The target is a bacterial DUF1330 domain-containing protein: MRYARAIIGTHRNRPLHDFMPDSAPAYLIGHITIKDEAKWARYRAGVPATLEPWGGELVFRGRRAAVLAGHHDATDTVVLRFPDLASLQGWFNSSAYQALIPVREQAADVVLVAYES

The starting binder is an antibody Fv: VH: EVQLVQSGAEVKKPGSSVKVSCKASGGDFSLSIISWVRQAPGQGLEWMGAILPLIDLTNYAQKFQGRVTITADESTSTAYMELSSLRSEDTAVYYCARWDLGVPDTNYWGQGTLVTVSS VL: NFMLTQPHSVSESPGKTVTISCTRSSGSIGSYAVQWYQQRPGSAPTTVIYENSQRPSGVPDRFSGSIDSSSNSASLTISGLKTEDEADYYCQSSDSGKFAYVFGGGTKLTVL

Modelled complex:
Amino acid sequence: MRYARAIIGTHRNRPLHDFMPDSAPAYLIGHITIKDEAKWARYRAGVPATLEPWGGELVFRGRRAAVLAGHHDATDTVVLRFPDLASLQGWFNSSAYQALIPVREQAADVVLVAYES
Amino acid sequence: EVQLVQSGAEVKKPGSSVKVSCKASGGDFSLSIISWVRQAPGQGLEWMGAILPLIDLTNYAQKFQGRVTITADESTSTAYMELSSLRSEDTAVYYCARWDLGVPDTNYWGQGTLVTVSS
Amino acid sequence: NFMLTQPHSVSESPGKTVTISCTRSSGSIGSYAVQWYQQRPGSAPTTVIYENSQRPSGVPDRFSGSIDSSSNSASLTISGLKTEDEADYYCQSSDSGKFAYVFGGGTKLTVL
């Protein structure tokens, strides 16, 4: 409901929530096995700057505590949120992010998957 | 404001080396990608190589492998390009160009450095 | 390795629209960001388009950039041509994750 504030009150000119109706957020989920901690730290230091022009935000970063069912070999997981899929794709293909890929590949084995919501 | 100031023009003999400097001001130099691009008289732009100090990453165009060295000194916010074994066809204007990882519309170019190689 | 091919020259009258193409020889044009540079005689280049279609601050909105996957090309379009737009124009793109860049051969724009 784009006018979810309307459950509390109806205001045509003042939306209750700041959700953008033209597109849904997209998410990047990365599963990471770190090979070189120093290079991984350098990669991580560069990533936030690459996200900003595209509206990317870190939502979650975690270390695997347990596998509760199935199989999952990666030790770390990150989740990034973008305003839409086009922004996520633009970020991934950007000159700034692409410049970090050589060090990312030396630093870790990663699986990066884009999701629509 | 980001600015790039390059060292002055040089006249060199064949077989010698040249080292051109590019001093950056403004922004975070470690987050900058500094490219070196040359332009021979009447010719187009030719990428030579680049450096990203944050992750200590350099790369060179295959044409210049073995003759070019690109370095950066973060304490002075200065990048350097050294080209060795100079030939007459290396006569060109050498540019540094900068853009920062988080500010992609900051693509700035230095004023250029003319290197003339003649006997 | 790949090449970016541009027409050697284009010309058009003031007030009209011109399009400069930039065709990538291998790899998908859409997978790597394209920049466009303007260079006036005797001057250093300046950026007019970055990341395929974005304009730096101070670049008029009559400059636009686009990507065409079917022809594997990028285009710079300049509408409302002015005499000060007369310059050389270069496209630039990258090699996938290699920290390597390639320039097109350049296009001389003449405004008659």

The site is largely helical. The heavy chain rests on hydrophobic target residues including Ala96, Leu100 and Val103, while the light chain meets the target's Trp54, Ser94 and Ala99. Numbering runs sequentially along each chain. All structures and binding outcomes here are computed predictions, not measurements.

Q: Heavy Gly102, in CDR-H3, grazes target Ala49 and Pro53. How does the Gly102Val candidate bind compared with the template, our running best?

A: It is predicted to bind more weakly, so the template stays. No reliable pose emerges, but this spot may need glycine's small size or flexibility.

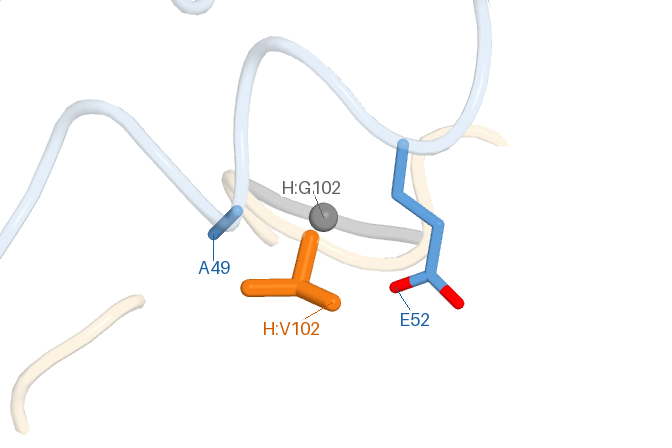
Heavy Gly102Val is overlaid on the template's pose, with the old residue gray, the new one orange, and target Ala49 and Glu52 blue. Each close-up shows one of several predicted models, with close polar atoms joined by dashes; the text counts only contacts that most of the models share.

Q: Heavy Leu101, next to that glycine, rests against target Ala96. Does heavy Leu101Lys/Gly102Met bind more tightly or more loosely?

A: Far more loosely, in the prediction, and the pair is dropped. The pose is uncertain; burying a charge and crowding the loop could both contribute.

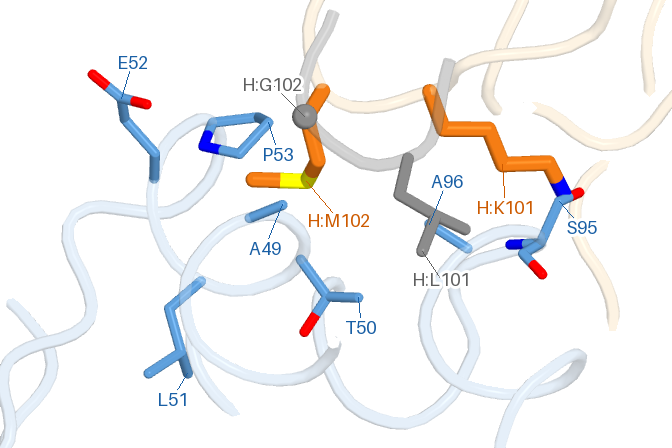
Heavy Leu101Lys/Gly102Met is overlaid on the template's pose near target Ala49, Pro53 and Ala96.

Q: Light Tyr32, in CDR-L1, only brushes target Asn93. What does Tyr32Asn do to the interaction?

A: It tightens the modelled interaction, and this candidate becomes the template. The asparagine hydrogen-bonds to target Gln98, and light Ser96 now does too. A compact amide probably suits this polar edge better than a bulky ring.

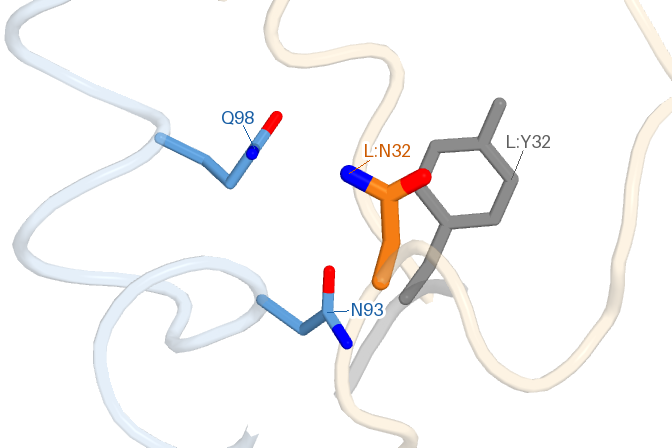
Light Tyr32Asn appears with target Asn93 and Gln98.

Q: Heavy Leu31, in CDR-H1, has no steady partner, while heavy Ile55, in CDR-H2, lies against target Arg42, Leu100 and Val103. What happens to affinity with Leu31Tyr/Ile55Val?

A: Predicted affinity rises, and both mutations are kept. The tyrosine reaches target Ala49, and the valine retains target Arg42 and Val103. New hydrogen bonds join light Glu51 to target Ser95 and the light Gly97 backbone to target Gln98. The whole Fv may settle differently, though neither mutation can be credited alone.

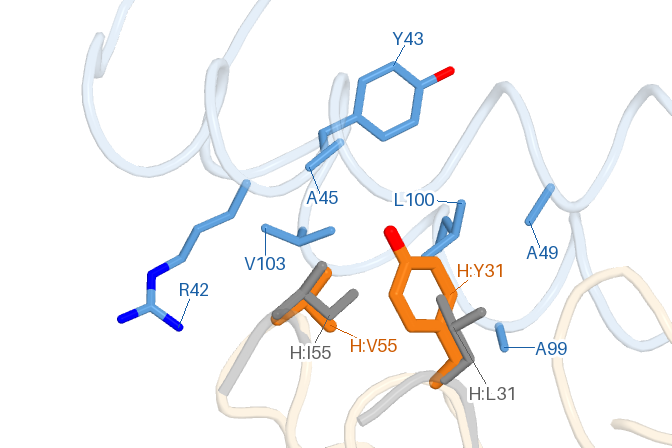
Heavy Leu31Tyr/Ile55Val is shown with target Arg42, Ala49, Leu100 and Val103.

Q: Heavy Leu101Val shortens the side chain resting on target Ala96. Does it favour binding or disfavour it?

A: It disfavours predicted binding and is set aside. Valine merely skims target Ala49, Thr50 and Ala96, and the hydrogen bonds just gained disappear. Leucine's reach may help seat both chains.

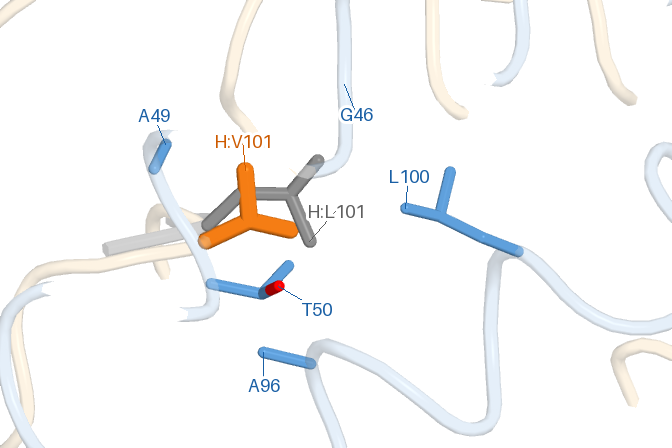
Heavy Leu101Val sits among target Ala49, Thr50 and Ala96.

Q: Heavy Gly102 lightly touches target Ala49, Pro53 and Ala96, and light Gly97, in CDR-L3, bonds through its backbone to target Gln98. How does heavy Gly102Thr/light Gly97Thr fare?

A: It fares worse in the prediction, so both glycines stay. Heavy Thr102 only grazes target Ala49, light Thr97 has no steady contact, and light Phe99 loses its packing against target Ala99. Branched side chains may distort either loop.

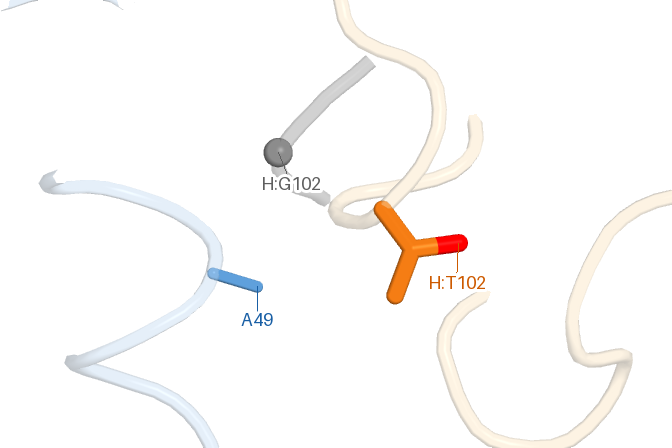
Heavy Gly102Thr is shown by target Ala49, with the template overlaid on the new pose.

Q: Light Gln54, in CDR-L2, makes no lasting contact with the target. How does Gln54Tyr bind compared with the template?

A: It is predicted to bind more tightly and takes over as template. The tyrosine leans on target Leu16, suggesting that its ring covers hydrophobic surface that glutamine leaves unused.

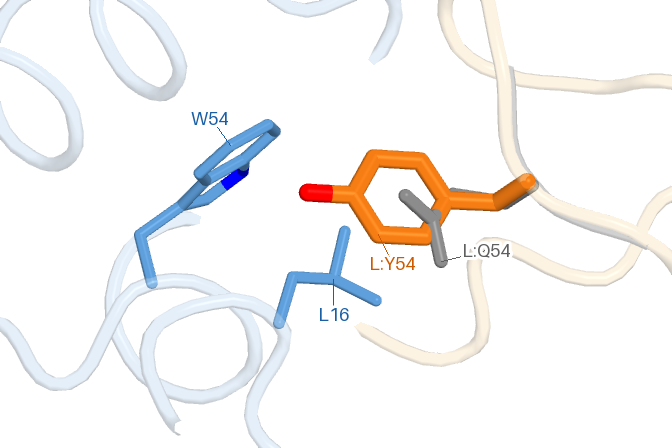
Light Gln54Tyr appears with target Leu16 and Trp54, with the previous template overlaid on the new pose.

Q: In CDR-L3, light Lys98 brushes target Gln98 and Pro102, and light Tyr101 brushes target Ala99. Is binding tighter or looser with Lys98Ile/Tyr101Glu?

A: Much looser, as computed, and neither mutation is kept. With no trustworthy pose, contacts cannot explain why. The shift toward negative charge or the loss of a loop-supporting ring might matter.

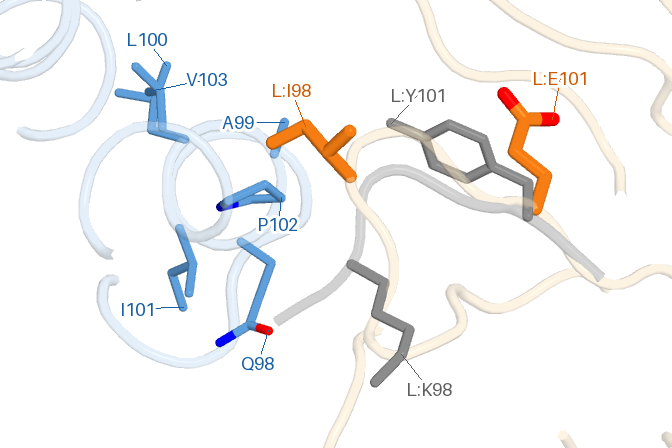
Light Lys98Ile/Tyr101Glu is overlaid on the template's pose near target Gln98, Ala99 and Pro102.

Q: Heavy Asp56, in CDR-H2, just reaches target Arg42. What does Asp56Glu do to the interaction?

A: Nothing notable; the predicted interaction holds, and aspartate stays. The longer glutamate lies against the arginine and forms a salt bridge, but the cost of ordering and desolvating it may cancel the benefit.

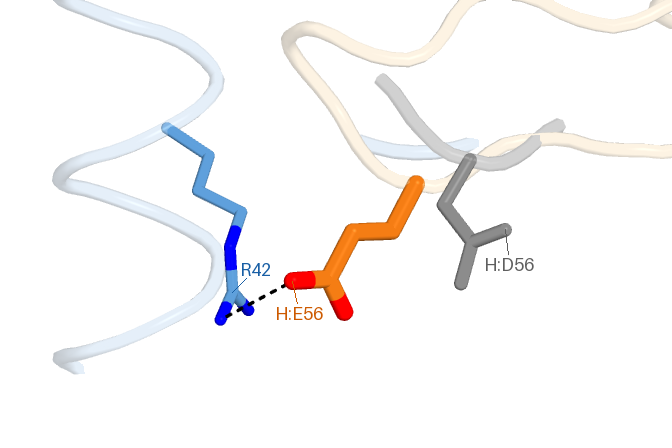
Heavy Asp56Glu is shown beside target Arg42.

Q: In CDR-H3, heavy Trp99 covers target Ser95 and Ala96, while heavy Val103 has no steady target contact. What happens to affinity with Trp99Leu/Val103Arg?

A: Computed affinity rises, and the pair joins the template. The leucine retains target Ala96, the arginine finds no stable partner, and heavy Ile33 now meets target Ala99. Less bulk may allow a closer fit, or arginine may suit an exposed position; the effects cannot be separated here.

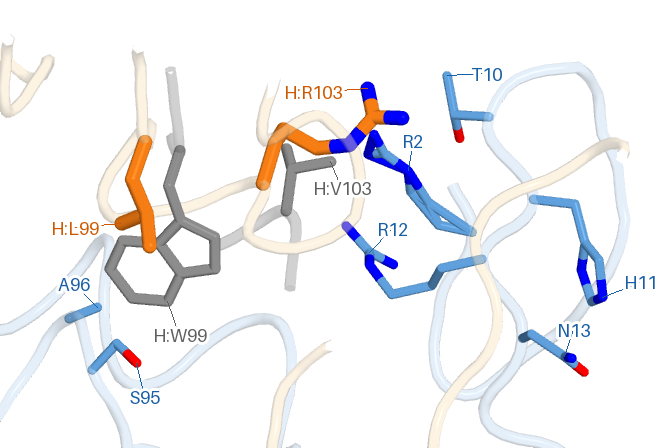
Heavy Trp99Leu/Val103Arg appears with target residues including Arg12, Ser95 and Ala96.

Q: Heavy Gly102 still skims target Ala49 and Pro53 in this template. Does Gly102Ile favour binding or disfavour it?

A: The prediction disfavours it, so glycine remains. Isoleucine makes only glancing contact with target Ala49, Glu52 and Pro53, while heavy Leu99 shifts from target Ala96 to Ser95. The added bulk seems to displace the loop without adding useful packing.

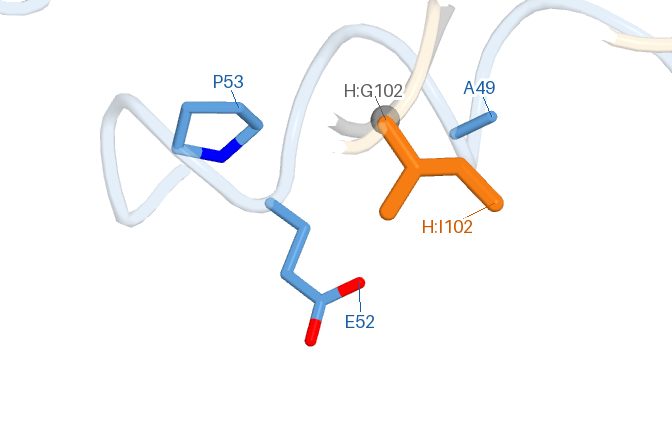
Heavy Gly102Ile is shown with target Ala49, Glu52 and Pro53.

Q: Light Ser31, in CDR-L1, grazes target Asn93 and Gln98, and light Gly97 now grazes target Ile101, Pro102 and Glu105. How does Ser31Asn/Gly97Ser fare?

A: It is predicted to fare about equally, leaving the template unchanged. The asparagine keeps the same faint contacts and the new serine has no steady ones. Light Ser96 settles against target Gln98 and Ile101, apparently for little net gain.

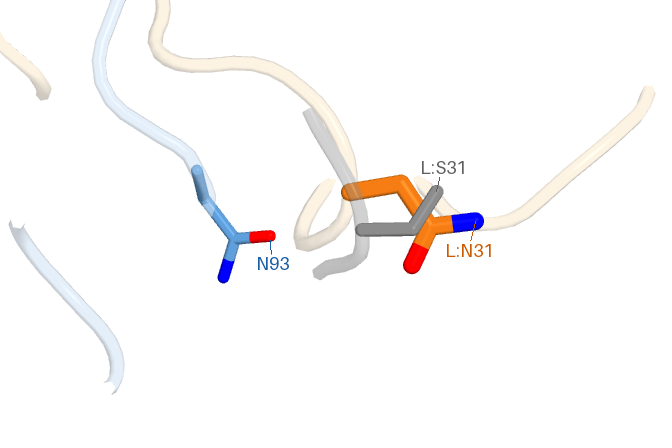
Light Ser31Asn appears beside target Asn93.

Q: Light Arg55, in CDR-L2, lacks a steady target partner, and light Gly97 skirts target Ile101, Pro102 and Glu105. How does Arg55Gly/Gly97Ala bind?

A: It is expected to bind about as the template does and is not carried forward. The new glycine brushes target Asn13, and the alanine brushes target Pro102. Light Ser96 again meets target Gln98 and Ile101, while heavy Leu99 trades target Ala96 for Ser95. Small gains and losses may balance.

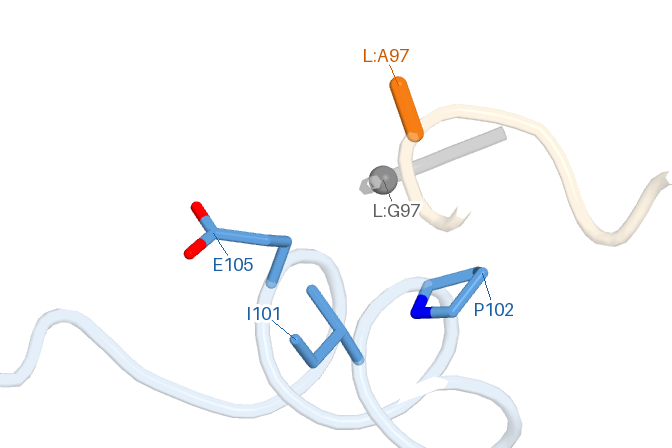
Light Gly97Ala is shown with target Ile101, Pro102 and Glu105.

Q: Heavy Asp56 now forms a salt bridge with target Arg42, and heavy Leu101 still rests on target Ala96. Does Asp56Gly/Leu101Pro bind more tightly or more loosely?

A: Far more loosely, by prediction, so the template stands. The salt bridge vanishes, and the proline sits against target Ala49 instead. Heavy Leu99 also leaves target Ala96, heavy Val55 loses target Leu100, and heavy Tyr31 slides from target Ala49 to Gly46. Both the missing charge and proline's constrained backbone could be responsible.

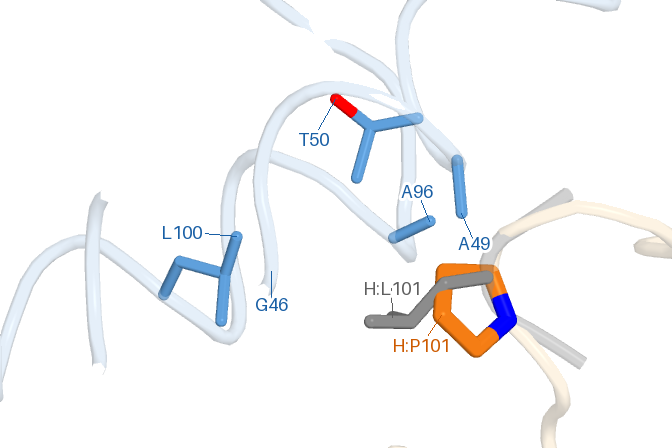
Heavy Leu101Pro appears among target Gly46, Ala49 and Ala96.

The best candidate overall combines heavy Leu31Tyr/Ile55Val/Trp99Leu/Val103Arg with light Tyr32Asn/Gln54Tyr. It is predicted to bind far better than the start, with a confidently modelled interface.

Its sequence is: VH: EVQLVQSGAEVKKPGSSVKVSCKASGGDFSYSIISWVRQAPGQGLEWMGAILPLVDLTNYAQKFQGRVTITADESTSTAYMELSSLRSEDTAVYYCARLDLGRPDTNYWGQGTLVTVSS VL: NFMLTQPHSVSESPGKTVTISCTRSSGSIGSNAVQWYQQRPGSAPTTVIYENSYRPSGVPDRFSGSIDSSSNSASLTISGLKTEDEADYYCQSSDSGKFAYVFGGGTKLTVL

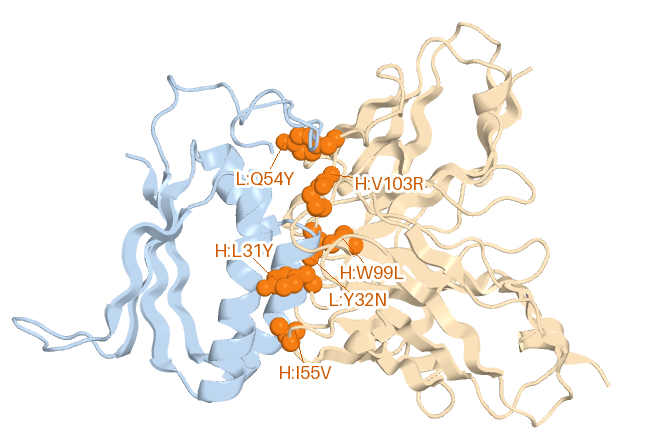
The whole final complex shows the target in pale blue and the binder in pale orange, with side chains that differ from the start as orange spheres.

Against this target, the predictions favour an aliphatic centre: heavy Leu99 and Leu101 on target Ala96, heavy Ile33 on target Ala99, heavy Val55 on target Leu100 and Val103, and heavy Leu57 on target Pro102. Rings extend the packing, with heavy Tyr31 on target Ala49, heavy Pro104 on target Pro53, light Phe99 on target Ala99, and light Tyr54 ending up on target Trp54.

They also favour polar partners alongside: light Asn32 and Ser96 for target Gln98, light Gln35 and Glu51 for target Ser95, the CDR-L1 backbone for target Asn93, and either acidic residue at heavy 56 for target Arg42.

For predicted binding, avoid enlarging heavy Gly102, shortening heavy Leu101 or introducing light Lys98Ile/Tyr101Glu. Light Gly97 appears more forgiving, accepting serine or alanine in the combinations tried.